Editing a nanobody against a Bacillales phage protein

Target: MTMTNFKQKDFTSKGGKAYKFQFPGMRAASQISDRTKNKHGIPQEEKLGDEMMKHVIVQPKLSWDSFGDNKKEFNEVITAAYHFLEGVDEDEDEGEENGNDQ

Starting nanobody: QVQLVESGGGLVQAGGSLKVSCAASGRNLFSFYVAWFRQAPGKEREFVSGIRMFNETDYADSVKGRFTISRDNTKNTVSLQMDSLKPEDTAVYYCAAKENSLYPVYRPEKAEYWGQGTQVTVSS

Co-folded model of the target and the binder:
Amino acid sequence: MTMTNFKQKDFTSKGGKAYKFQFPGMRAASQISDRTKNKHGIPQEEKLGDEMMKHVIVQPKLSWDSFGDNKKEFNEVITAAYHFLEGVDEDEDEGEENGNDQ
Amino acid sequence: QVQLVESGGGLVQAGGSLKVSCAASGRNLFSFYVAWFRQAPGKEREFVSGIRMFNETDYADSVKGRFTISRDNTKNTVSLQMDSLKPEDTAVYYCAAKENSLYPVYRPEKAEYWGQGTQVTVSS
């Protein structure tokens, strides 16, 4: 039995699709952060998306084609995976299209 | 950790255009939900527009089709192009941000960082 030392998180998107994230290790997380930036330290969204799909989102297996034309689903899932990787506190707001709900 | 500074406000005639910008320092805004709010005298601060990674944008109904939000990660800025301005658009415009937000920030109390505001005045 292989025992992982790293956290996992189950994430369900607003569209109802389930994903599993896994922390790839501290060294890998640092390398991912470096690879998502250009030489001037400016974040590159394509690189971030690629790194999340390759190294953080472990289920399902994703590629750039997995989302079709669903940009909202792609953006939500990649952002959630990045949030998990960076260890930022949970966002408790719902993923609904609520307008000005006072 | 993050400092936001708005600029570009001013006086413009109805029907005119103006661009306001929000420059960030301390950290790059690429992973933040960044929103513009506005507050007219005697009114509550209200959501105008927001943007996040992969250029997902949101607009209040009152500004759809007239305002365009954009982001420049190289300059670490978020801008709001305001066209077809009306006197009702007169307000202080505030830049706000929330780190790693999975969802739009429609309510001011959910934002984590605020700029000082820039005045936009639209005359008849």
């Amino acid at each position: 039995m292989t025992m992982t030392n790293f956290k996992q998180k189950d994430f369900t998107s607003k569209g109802g699709k389930a994903y599993k994230f896994q922390f790839p290790g501290m060294r890998a997380a640092s390398q991912i952060s470096d690879r998502t930036k250009n030489k001037h330290g400016i974040p590159q969204e394509e690189k971030l998306g690629d790194e999340m799909m390759k190294h953080v989102i472990v289920q399902p297996k994703l590629s750039w084609d997995s989302f079709g034309d669903n940009k909202k689903e792609f953006n939500e899932v990649i952002t959630a995976a990045y949030h998990f990787l960076e260890g930022v506190d949970e966002d408790e707001d719902e993923g609904e299209e609520n307008g000005n709900d006072q | 950790q993050v400092q936001l500074v708005e600029s570009g406000g001013g006086l413009v005639q109805a029907g005119g255009s103006l661009k306001v910008s929000c420059a960030a320092s301390g950290r790059n805004l690429f992973s933040f939900y960044v929103a513009w709010f506005r507050q007219a005298p005697g009114k509550e601060r209200e959501f105008v527009s927001g943007i996040r990674m992969f250029n997902e944008t949101d607009y209040a109904d009152s500004v759809k089709g007239r305002f365009t939000i954009s982001r420049d990660n190289t300059k670490n800025t978020v801008s709001l192009q305001m066209d077809s301005l009306k006197p009702e658009d007169t307000a202080v415009y505030y830049c706000a941000a929330k780190e790693n937000s999975l969802y739009p920030v429609y309510r001011p109390e959910k934002a984590e960082y605020w700029g000082q505001g820039t005045q936009v005045t639209v005359s008849s």

The site was mostly helical, taking in the target's Glu45, Leu48 and the stretch from Phe74 to His83, with Phe11, Pro43 and an acidic tail nearby. All three nanobody CDRs touched it, and framework Arg71 formed a salt bridge with target Glu45. Numbering is sequential along each chain, not an antibody scheme. Every structure and outcome here was computed, and none was measured.

1. N100Y/Y103E. In CDR3, Asn100 lay against target His83 and Val88, and Tyr103 against target Asp93. The edits left an equally good predicted binder, so the starting design remained the current lead. Tyr100 additionally reached target Tyr82 and Glu86, and Glu103 paired with target Lys14. Binder Ser31 lost its contact with Tyr82, which may have offset the gains.

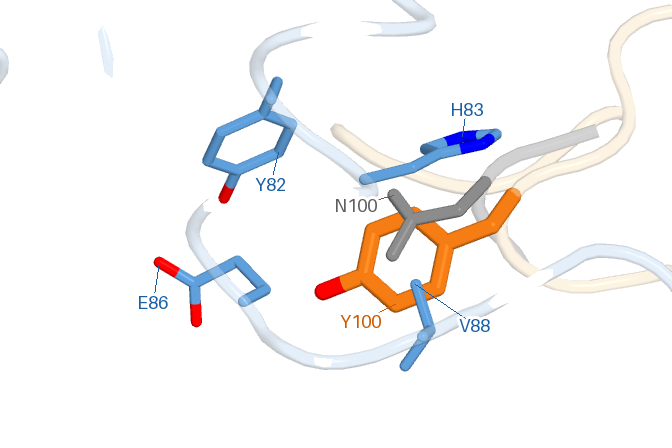
N100Y beside Tyr82, His83, Glu86 and Val88, with the old side chain gray, the new one orange and target residues blue. These views use one predicted model apiece and draw its polar contacts as dashes; the description keeps to bonds found in a majority of the models.

2. F54Y/Y103R. Phe54 in CDR2 nestled among target Glu45, Phe74, Asn75 and Ile78, with a backbone hydrogen bond to Glu45, while Tyr103 touched Asp93. The variant showed essentially unchanged predicted binding and was not kept. Tyr54 preserved the ring contacts and added hydrogen bonds to the target backbone at Glu45 and Gly49. Arg103 sat near the target's like-charged Lys14, possibly cancelling any benefit.

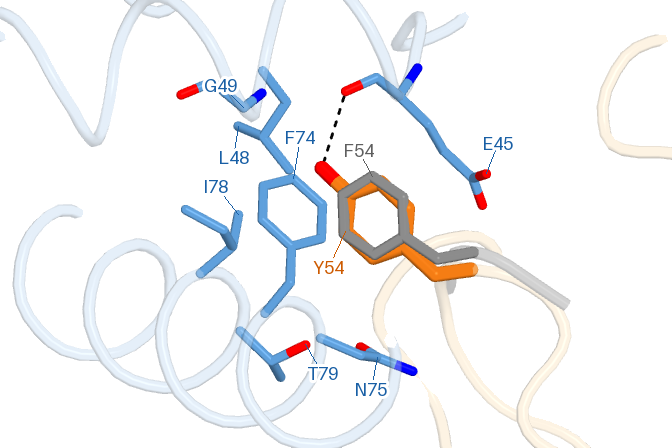
F54Y among target Glu45, Gly49, Phe74, Asn75 and Ile78.

3. L102G/Y106K. Leu102 in CDR3 rested on target Phe11, Thr79 and Ala80, whereas Tyr106 had no stable contact. Following these edits, the nanobody was predicted to bind about as strongly as before, and the lead stood. Gly102 gave up the leucine's contacts, Lys106 grazed the target's tail, and binder Asn100 picked up target Glu90. The leucine was apparently dispensable in this combination.

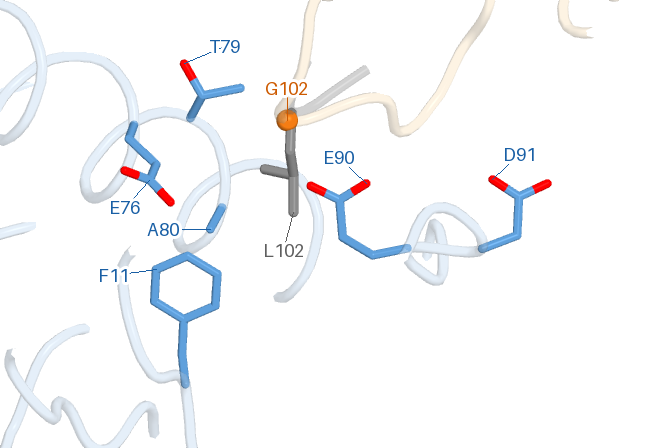
L102G near target Phe11, Thr79 and Ala80.

4. L102I/Y103T. These replaced the CDR3 residues touching the target's Phe11/Thr79/Ala80 patch and Asp93. Under the pair, predicted affinity went down. No reliable pose emerged, so contacts could not explain the loss. Two adjacent beta-branched residues may have constrained the loop.

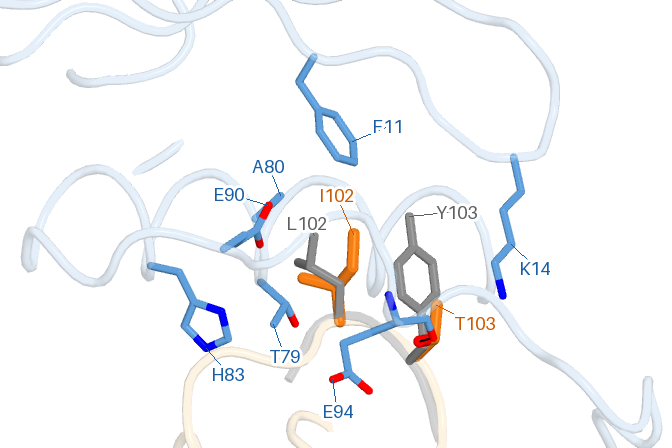
L102I/Y103T with target Phe11, Lys14, Thr79 and Ala80.

5. F54N/E56Y. In CDR2, Phe54 lay against target Phe74 and Ile78, and Glu56 hydrogen-bonded to target Asn75. The edits probably left the nanobody binding far less tightly, as modelled, and its placement was uncertain. Asparagine cannot cover a hydrophobic patch as a ring does, although losing the glutamate could also have mattered.

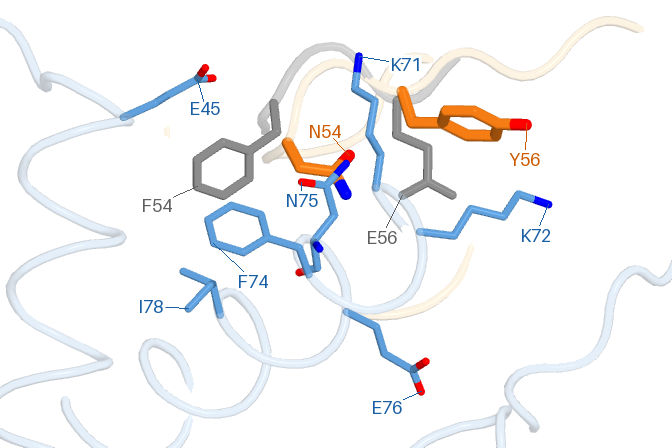
F54N/E56Y laid onto the earlier design's pose, near target Phe74, Asn75 and Ile78.

6. F30E/L102G. Phe30 in CDR1 contacted target Pro43 and Leu48, and Leu102 contacted Phe11, Thr79 and Ala80. Versus the current lead, this variant was predicted to bind much worse, with no dependable pose. Since Gly102 had been tolerated in variant 3, I suspect F30E, which swapped a ring for a charge at a nonpolar surface.

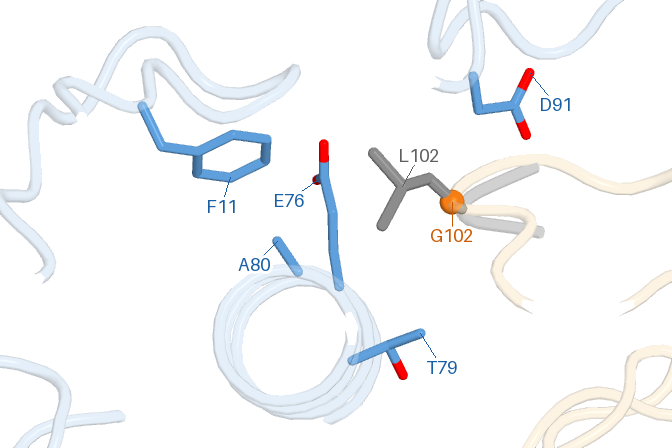
L102G laid onto the earlier design's pose, by target Phe11, Thr79 and Ala80.

7. M53D/L102H. Met53 in CDR2 leaned on target Leu48 and Thr79, and Leu102 shared the contact with Thr79. The edits left a much weaker predicted binder that could not be placed with confidence. Both put polar groups where hydrophobic side chains had been, and Asp53 may also have been repelled by target Glu45.

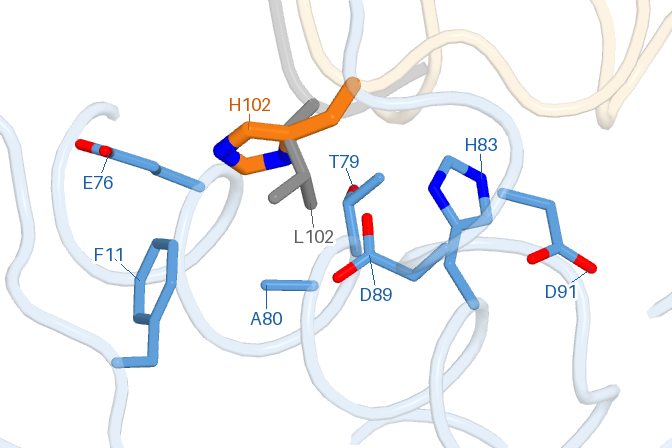
L102H with target Phe11, Thr79, Ala80 and His83.

8. F30E/F54V. Phe30 had covered target Pro43 and Leu48, and Phe54 the surface around Phe74 and Ile78. The variant showed far poorer predicted binding. Its pose was unresolved, but losing both rings plausibly removed much of the hydrophobic contact.

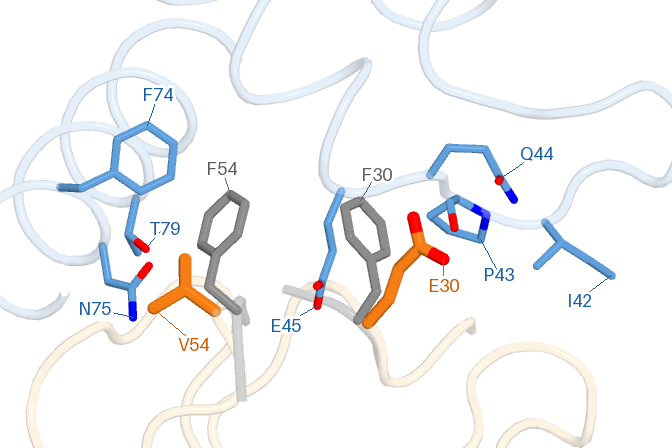
F30E/F54V laid onto the earlier design's pose, near target Pro43, Glu45 and Phe74.

9. S101I/L102F. Ser101 in CDR3 made no lasting contact, while Leu102 sat on target Phe11, Thr79 and Ala80. Following these edits, the nanobody was expected to bind much more weakly. There was no trustworthy pose to inspect, though the added bulk may have crowded the loop against the target helix.

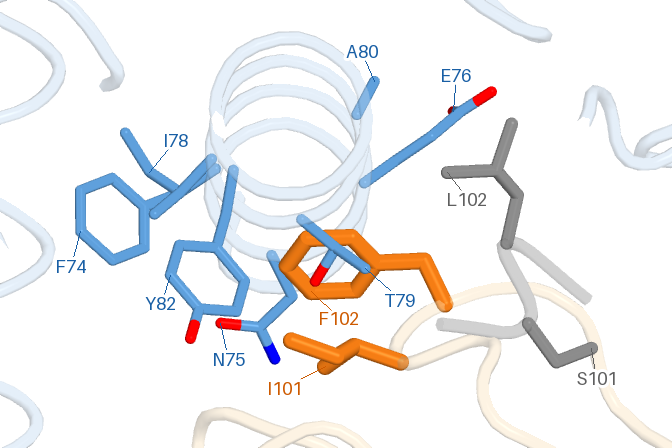
S101I/L102F laid onto the earlier design's pose, along target Thr79, Ala80 and Tyr82.

10. M53Y/F54Y. Met53 touched target Leu48 and Thr79, and Phe54 touched Glu45, Phe74, Asn75 and Ile78. Under these edits, computed affinity fell sharply and the binding geometry became uncertain. Tyr54 had been tolerated in variant 2, so the likelier problem was a rigid ring replacing the flexible methionine.

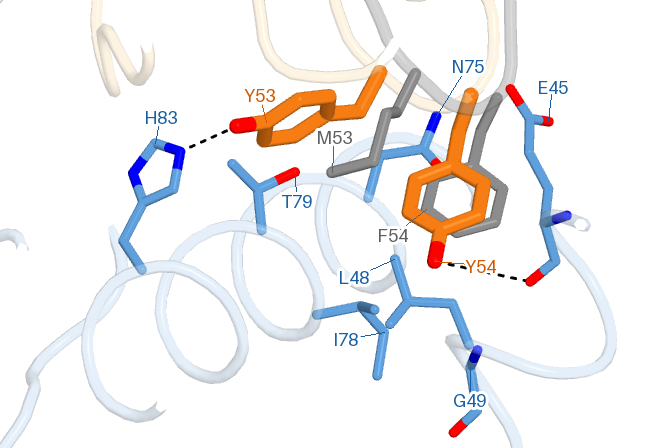
M53Y/F54Y near target Glu45, Leu48, Ile78 and Thr79.

11. F30Y/F54N. These changed the rings facing target Pro43 and Leu48 on one side, and Phe74 and Ile78 on the other. The pair was predicted to bind far less tightly, without a convincing pose. Asn54 had also featured in variant 5, which suggested that losing that ring was costly. Tyr30 could not be judged separately.

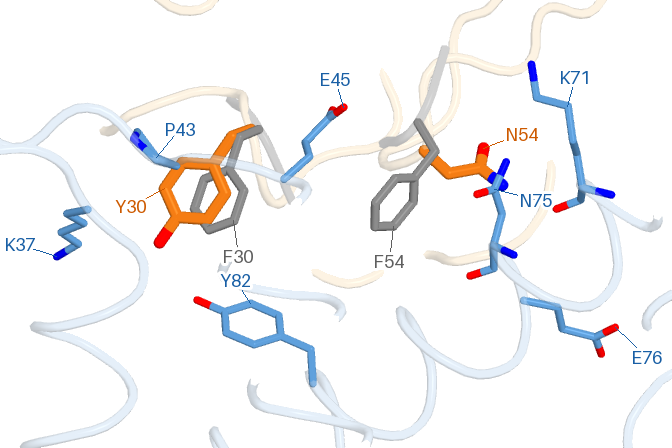
F30Y/F54N laid onto the earlier design's pose, near target Pro43, Glu45 and Asn75.

12. L102F/Y103R. Leu102 met target Phe11, Thr79 and Ala80, and Tyr103 met Asp93. Versus the current lead, still the starting design, predicted binding was worse and the pose unreliable. Arg103 had been tolerated in variant 2, so the bulk of Phe102 seemed the likelier cause, consistent with variant 9.

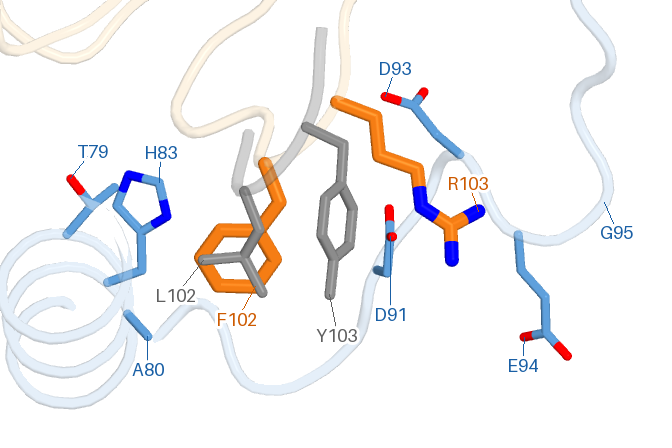
L102F/Y103R beside target Thr79, Ala80, His83 and Asp93.

13. D58H/E99R. Asp58 in CDR2 had no steady contact, and Glu99 in CDR3 only brushed target Val88. The edits left a stronger predicted binder, which became the current lead. Arg99 formed a salt bridge with target Glu86, while His58 stayed off the interface. Both edits removed negative charge, which probably suited this acidic target, so the bridge alone could not take the credit.

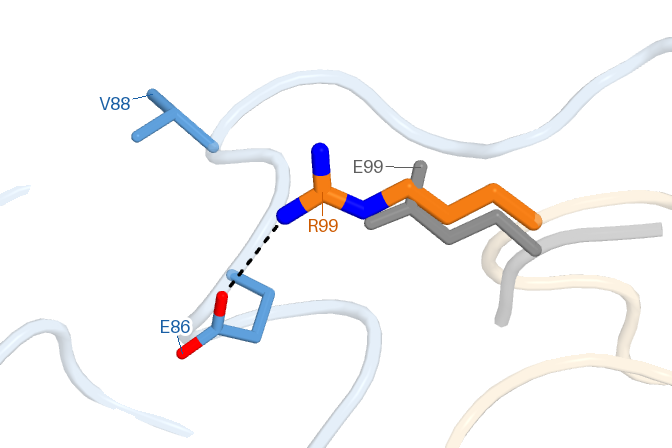
E99R with target Glu86 and Val88.

14. V105H/K110Y. In CDR3, Val105 made no stable contact and Lys110 skimmed target Asp93 and Glu94. The variant showed better predicted binding and took over as the current lead. Tyr110 settled against Glu94, and His105 grazed target Glu96. The pose shifted, bringing binder Arg52 and Met53 into new contacts with target Asn75, and Tyr103 onto Glu76, while Ser31 left Tyr82. A positive charge had been lost, so improved fit seemed the likelier explanation.

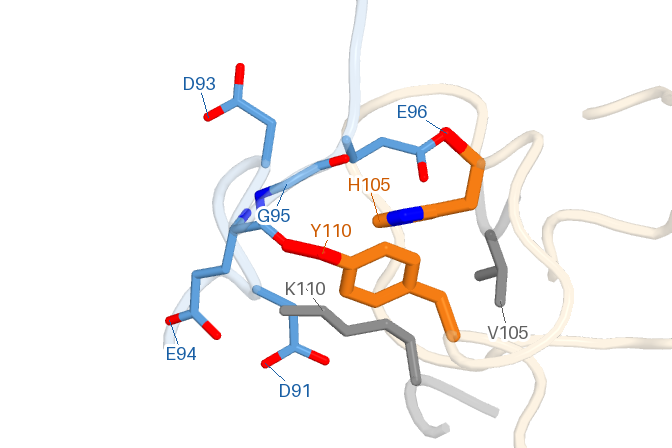
V105H/K110Y by target Asp93, Glu94 and Glu96.

15. E56G/Y110N. Glu56 lay against target Lys72 and hydrogen-bonded to Asn75, and Tyr110 rested on Glu94. Following the edits, the nanobody was predicted to bind more weakly, so variant 14 remained the current lead. Gly56 barely reached Asn75, and Asn110 hydrogen-bonded to Glu94. The pose moved, and binder Arg52 traded Asn75 for a salt bridge with target Asp101. The new polar contacts apparently did not make up for the two lost side chains.

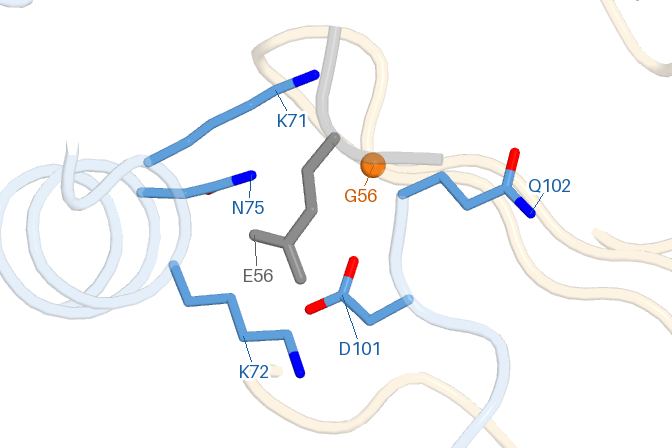
E56G near target Lys72, Asn75, Asp101 and Gln102.

16. N55D/K98R. Asn55 in CDR2 lightly touched target Glu45 and Lys71, and Lys98 in CDR3 formed a salt bridge with target Asp91. Under these edits, predicted affinity went up, giving a new lead. Arg98 kept the bridge and Asp55 still only grazed Glu45, so their own contacts explained little. The gain may have come from binder Ser101 now hydrogen-bonding to target His83 and Ser31 returning to Tyr82, although Arg52 and Leu102 each lost some contact.

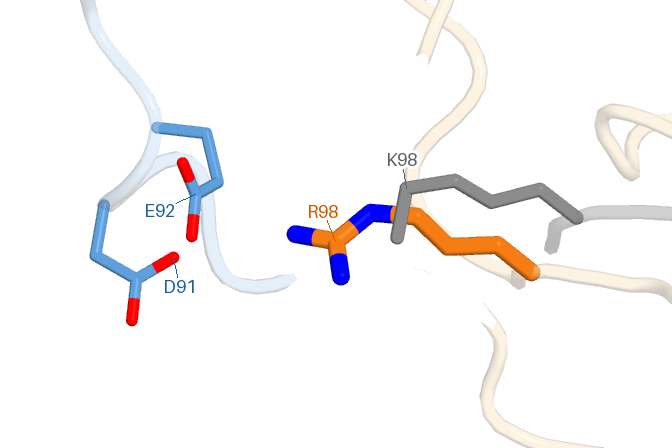
K98R with target Asp91 and Glu92.

Variant 16 was the best overall, carrying N55D/D58H/K98R/E99R/V105H/K110Y. It was predicted to bind far better than the starting design, with moderate confidence in the modelled interface.

Final nanobody: QVQLVESGGGLVQAGGSLKVSCAASGRNLFSFYVAWFRQAPGKEREFVSGIRMFDETHYADSVKGRFTISRDNTKNTVSLQMDSLKPEDTAVYYCAARRNSLYPHYRPEYAEYWGQGTQVTVSS

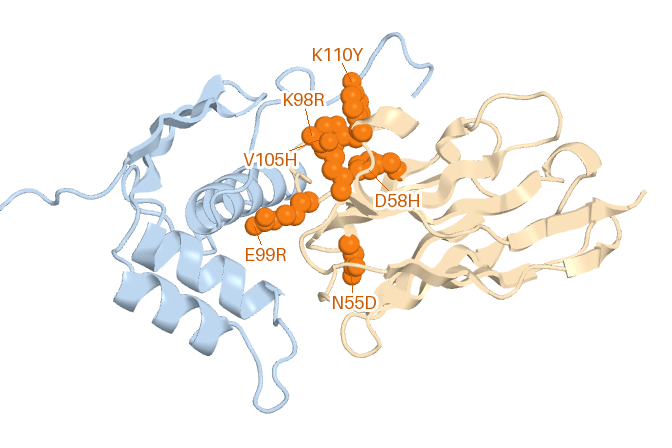
The final complex, with the target pale blue, the nanobody pale orange and the side chains changed from the start as orange spheres.

For this target, the predictions favored keeping the hydrophobic contacts and tuning the residues around them. That meant binder Phe30 against target Pro43, a flexible nonpolar Met53 against Leu48 and Thr79, and an aromatic ring at position 54 against Phe74 and Ile78. Leucine suited position 102, and glycine was tolerated in one pairing.

The favored polar contacts ran from binder Glu56 to target Asn75, Arg71 to Glu45, Arg98 to Asp91, Ser101 to His83 and Tyr103 to Glu76. Arg99 and Tyr110 arrived in improved variants, but their contacts were not evident in the final model.

The predictions argued against glutamate at binder position 30, aspartate or tyrosine at 53, non-aromatic residues at 54, and rings or beta-branching at 102. Every edit was tested in a pair, so these single-position preferences remain inferences.